Client: The target is the septation regulator SpoVG from Eubacteriales: MTITDIKIRKLIDEGKVRAVVSVTFDDSLVCHDIRVIAGEQREFIATPSRRTSDGTFIDIVHPINSAFRTFLEESVLKAYHEELDRRSQQQAPGE

The starting design is an 82-residue minibinder: GPEDEENLEIFMNPYNDVVRGLIDSPAELSEFAAMIKANPETFKKAVKLLGGDKAYKKLLAIAKKAGQKELYDAVKKAKAQQ

The predicted pose of the binder on its target:
Amino acid sequence: MTITDIKIRKLIDEGKVRAVVSVTFDDSLVCHDIRVIAGEQREFIATPSRRTSDGTFIDIVHPINSAFRTFLEESVLKAYHEELDRRSQQQAPGE
Amino acid sequence: GPEDEENLEIFMNPYNDVVRGLIDSPAELSEFAAMIKANPETFKKAVKLLGGDKAYKKLLAIAKKAGQKELYDAVKKAKAQQ
Repeated sequence: MTITDIKIRKLIDEGKVRAVVSVTFDDSLVCHDIRVIAGEQREFIATPSRRTSDGTFIDIVHPINSAFRTFLEESVLKAYHEELDRRSQQQAPGE
Repeated sequence: GPEDEENLEIFMNPYNDVVRGLIDSPAELSEFAAMIKANPETFKKAVKLLGGDKAYKKLLAIAKKAGQKELYDAVKKAKAQQ
């Protein structure tokens, strides 16, 4: 399974959640609402969850092995930083 | 409000991935412990939605099995404060 596109849907400047991301797998399946979290020691991702009728949260889409989780996380964080750089260049170059 | 829901989400998927054994490296478990220490009230609220005492017991067992003292201590402290 490969990642064929990553789209930073929203950048958030405040709080723990810093981005909302869509990831396309094998040009065939998109997962929306993957989030970049500003951790205390490192950035990490959270896959989409929803609240159930009994008030608990369940994950809608998630990796099922550590290797894929790491690959997904590293890929998303790389795309996130590239988008931050791109937005910074668009915003700042003419000051 | 929205900030409260956003803050709870910082623990929901990550808790499940710790329990699934998908977050299992020393660096990842240390980050989870650091998040608990920095956000103790948010963590206690999240634990209520994740199963209460059962969720604490799962995390303590995982931290003990992994030899992750920082996580064990953070979870034990949060449990004692509720």

Where do they meet?

Consultant: Binder helix 1 lies along target strands bearing R35, F44, F57 and D59. The following loop meets target I64 through R69, and helix 2 meets the target's G39–R42 loop. All structures here, and all verdicts on binding, are computed rather than measured.

Client: What does E9L/A38M do to the binder?

Consultant: It ranks higher and becomes the running best. In helix 1, L9 trades a salt bridge with target R35 for packing against R35 and F57, while binder E6 takes over the bridge. In helix 2, M38 touches target E40, as alanine does. Added nonpolar contact may help, though neither edit is tested alone.

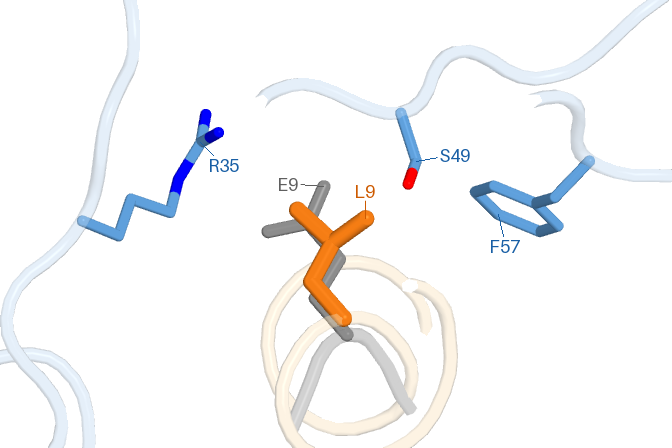
E9L with target R35, S49 and F57; in close-ups, old side chains are gray, new ones orange and target residues blue. The close-ups each come from a single predicted structure, whose polar contacts are dashed; a bond that most other predictions lack is treated as absent in the text.

Client: Next, P14A/D17N/I23K?

Consultant: Computed binding goes down. In helix 1, A14 loses proline's packing on target F44 and A46, and neutral N17 gives up a salt bridge to target R69. In the loop, K23 still touches R69, but brings a potentially repulsive positive charge.

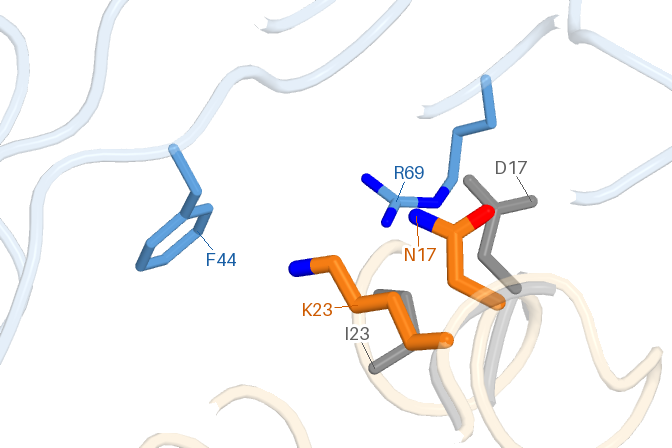
D17N and I23K with target F44 and R69.

Client: How about L22Y/I23E/L49T?

Consultant: It ranks far lower, with no reliable placement on the target. In the running best, L22 rests on target I64, N65 and S66, I23 on R69, and helix 3's L49 on F57. Making all three more polar may be too costly.

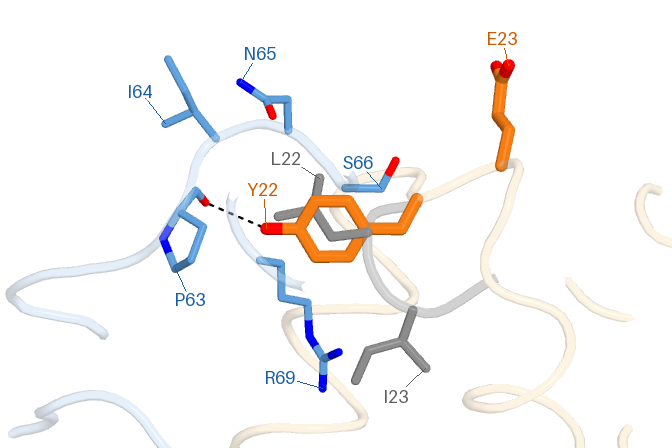
L22Y and I23E with target P63, I64, N65, S66 and R69.

Client: And E6V/A27G?

Consultant: Predicted binding is much weaker, and the arrangement is uncertain. Valine cannot keep E6's salt bridge to target R35. A27 only grazes target R42, but glycine could loosen helix 2.

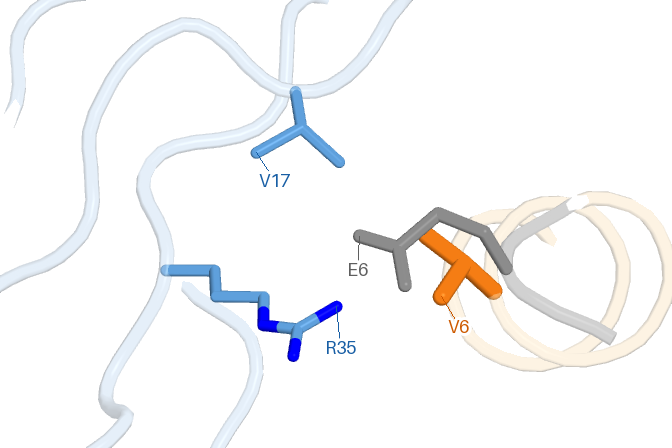
E6V with target V17 and R35.

Client: What about N13K/K37R?

Consultant: The modelled interaction gets weaker. In helix 1, K13 keeps asparagine's hydrogen bonds to target T47 and forms a salt bridge with D59, while position 37 in helix 2 makes no lasting contact either way. That looks harmless, but the E6 bridge to target R35 disappears, possibly offsetting any gain.

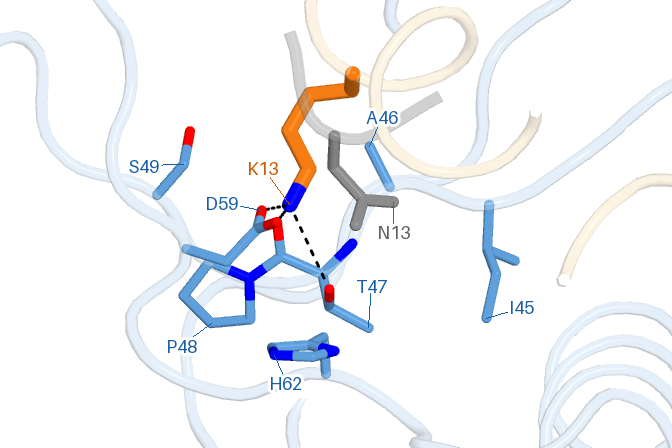
N13K with target I45 through S49, D59 and H62.

Client: Then E5Q/E6F/E28P?

Consultant: This is predicted to destabilize the complex severely, leaving no trustworthy pose. The original glutamates touch target F57 and form salt bridges with R35 and R69, respectively. The replacements carry no charge, and proline may also distort helix 2.

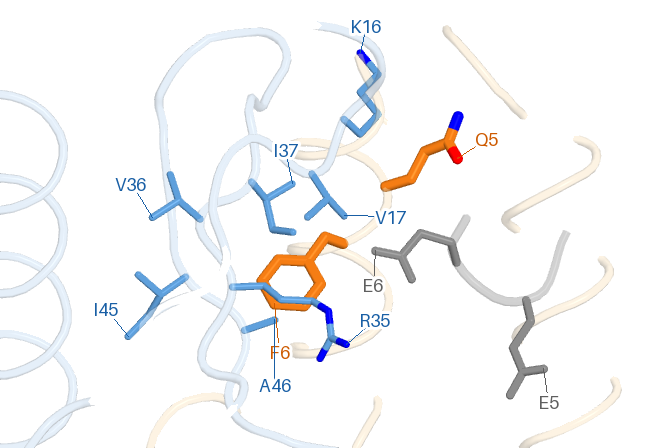
E6F and E5Q, laid onto the earlier design's pose, with target K16, V17, R35, V36, I37, I45 and A46.

Client: What happens with E31A/E70N?

Consultant: Computed binding drops sharply. E31, in helix 2, nestles against target G39 through R42 and F44, hydrogen-bonding to the backbone of E40, Q41 and R42. Alanine retains only a contact with R42. Helix 5's E70 merely brushes target Q41 and N70 has no steady partner, so losing E31 is the likelier cause.

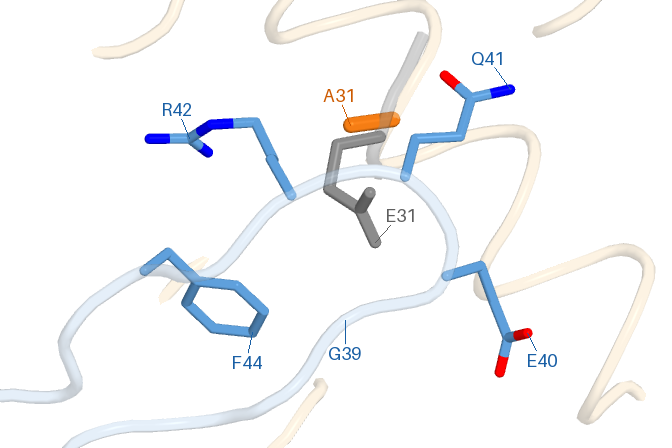
E31A with target G39, E40, Q41, R42 and F44.

Client: And L22D/M38A?

Consultant: The variant ranks much lower. D22 replaces leucine's packing on target I64 through S66 with a backbone hydrogen bond to R69, while A38 still touches target E40. Position 38 simply returns to its starting residue, so I suspect the charge placed where leucine packs.

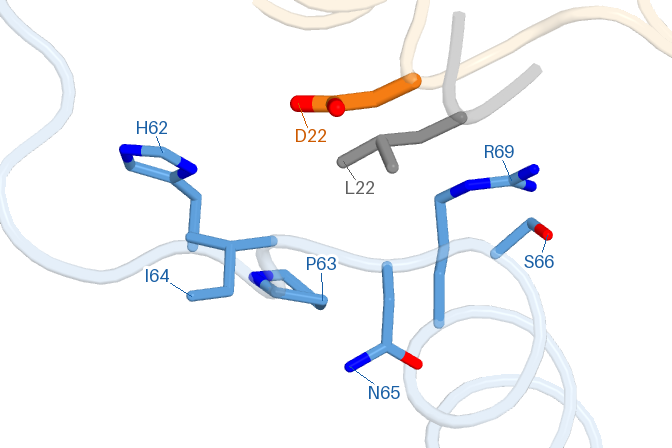
L22D with target H62 through S66 and R69.

Client: How does E28D/A34L fare?

Consultant: It is predicted to bind far more weakly. The shorter D28 switches its salt bridge from target R69 to R42. L34 touches target E40 and Q41 like alanine, but binder S30 loses its hydrogen bond to Q41. Either edit might shift helix 2.

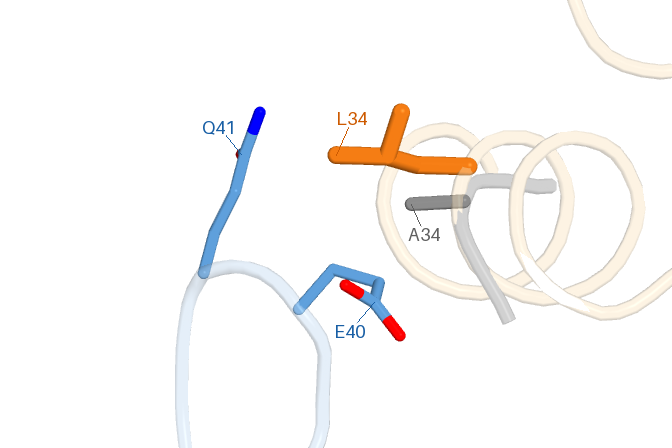
A34L with target E40 and Q41.

Client: What of E6R/L22F?

Consultant: The modelled interaction gets much weaker, with no dependable pose. R6 puts a positive charge where glutamate pairs with target R35, and phenylalanine may fit poorly in leucine's place beside target I64 and N65.

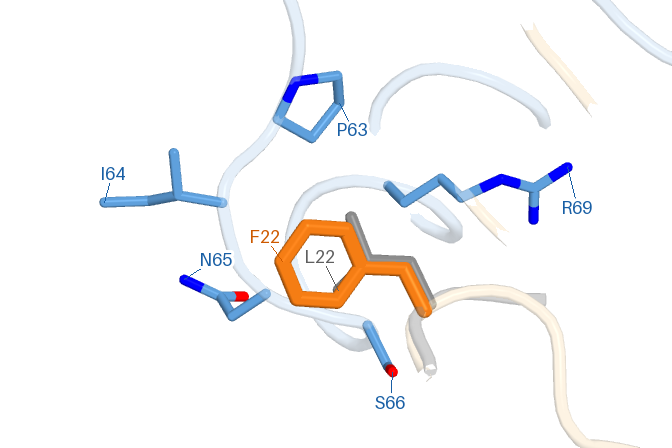
L22F with target P63, I64, N65, S66 and R69.

Client: And P14M/R20E/L49N?

Consultant: It ranks lower. M14 keeps contact with target F44 but not A46. E20, in helix 1, loses arginine's salt bridge to target D59 and its packing on H62. N49 leaves target F57 and only skims R51, D54 and G55. Those last two edits look the more damaging.

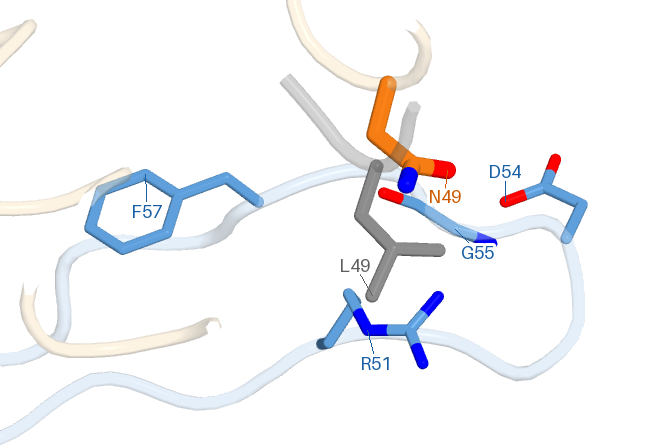
L49N with target R51, D54, G55 and F57.

Client: What about L22A/E31I/M38Q?

Consultant: Computed binding falls steeply, and the binder's placement is unclear. Alanine shrinks the side chain facing target I64, and isoleucine cannot reproduce E31's hydrogen bonds to the target loop. Glutamine's effect beside target E40 cannot be separated from these.

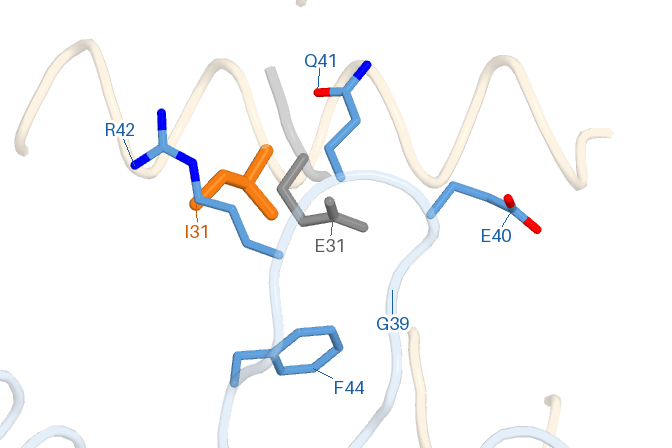
E31I with target G39, E40, Q41, R42 and F44.

Client: How about M12Q/P14M/A34Q?

Consultant: This is predicted to stabilize the complex and becomes the running best. In helix 1, Q12 keeps methionine's contact with target F57, adds T56, and hydrogen-bonds to the backbone of G55 and F57. M14 stays on target F44, and Q34 on E40 and Q41. Binder E6 moves from target R35 to K16, and N13 loses its bonds to target T47. Q12's amide plausibly suits the exposed backbone, but the credit is shared.

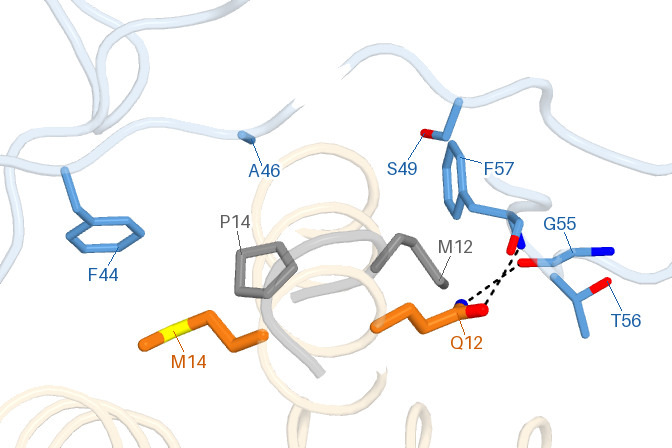
M12Q and P14M with target F44, A46, S49, G55, T56 and F57.

Client: Next, S30L/M35Y?

Consultant: Predicted binding is far weaker. Both sit in helix 2. L30 loses serine's hydrogen bond to target Q41, and Y35 keeps target K16 but trades F44 for G39. The lost bond or the bulkier ring could be responsible.

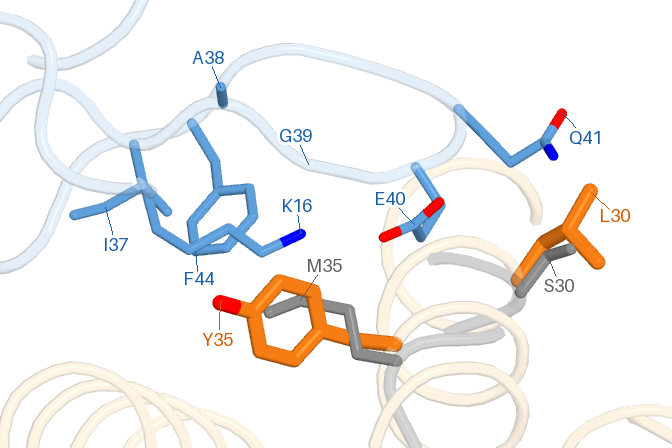
M35Y and S30L with target K16, I37 through Q41, and F44.

Client: And N13H/Q34A?

Consultant: It is predicted to bind more tightly, making it the running best. H13 keeps asparagine's packing on target A46 and adds a hydrogen bond to the I45 backbone, which may explain the gain. A34 touches target E40 and Q41 just as glutamine does, so the longer side chain seems dispensable.

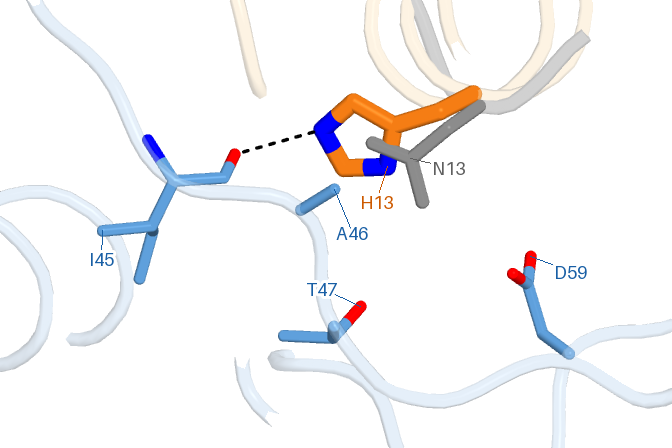
N13H with target I45, A46, T47 and D59.

Client: What does I23M/E28Q do?

Consultant: Computed binding is about the same, and the running best stays. M23 lies against target R69 like isoleucine. Q28 gives up the salt bridge to R69 but also removes a like charge near target E73, so the effects may cancel.

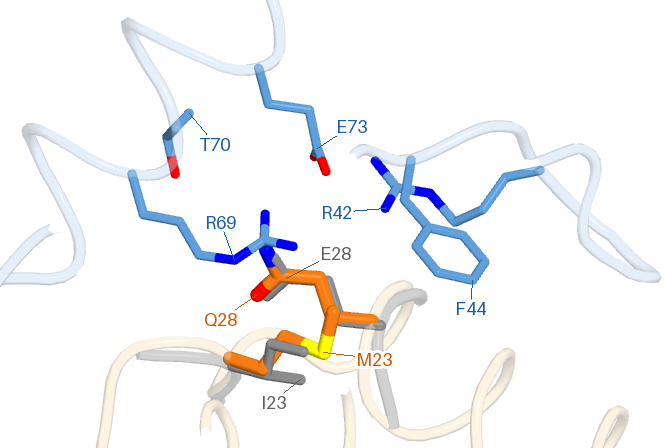
E28Q and I23M with target R42, F44, R69, T70 and E73.

Client: Which design is best overall?

Consultant: The one carrying E9L/M12Q/N13H/P14M/A38M. It ranks far higher than the start and has a confidently predicted interface. Its sequence is: GPEDEENLLIFQHMYNDVVRGLIDSPAELSEFAAMIKMNPETFKKAVKLLGGDKAYKKLLAIAKKAGQKELYDAVKKAKAQQ

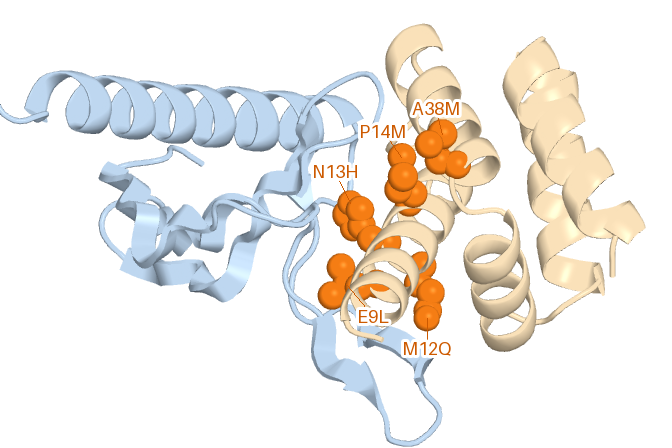
The final complex, with the target pale blue, the binder pale orange and side chains that differ from the start as orange spheres.

Client: So what does this target want from a binder?

Consultant: The predictions favor hydrogen bonds to its backbone: binder E31 to target E40 through R42, Q12 to G55 and F57, H13 to I45, and E6 to K16 and V17. Around these, they favor medium-sized nonpolar side chains, with binder L9 on target F57, I10, M14 and M35 on F44, and L22 on P63 through N65. Binder R20 pairs with target D59, and small, polar S30 with Q41.

They disfavor nonpolar residues at binder positions 6, 30 and 31, charge reversal at 6 or 20, and aromatic, acidic or tiny replacements for L22. Position 28 appears to accept glutamine, whereas variants with aspartate or proline rank far lower. Every variant combines edits, so these preferences are inferences.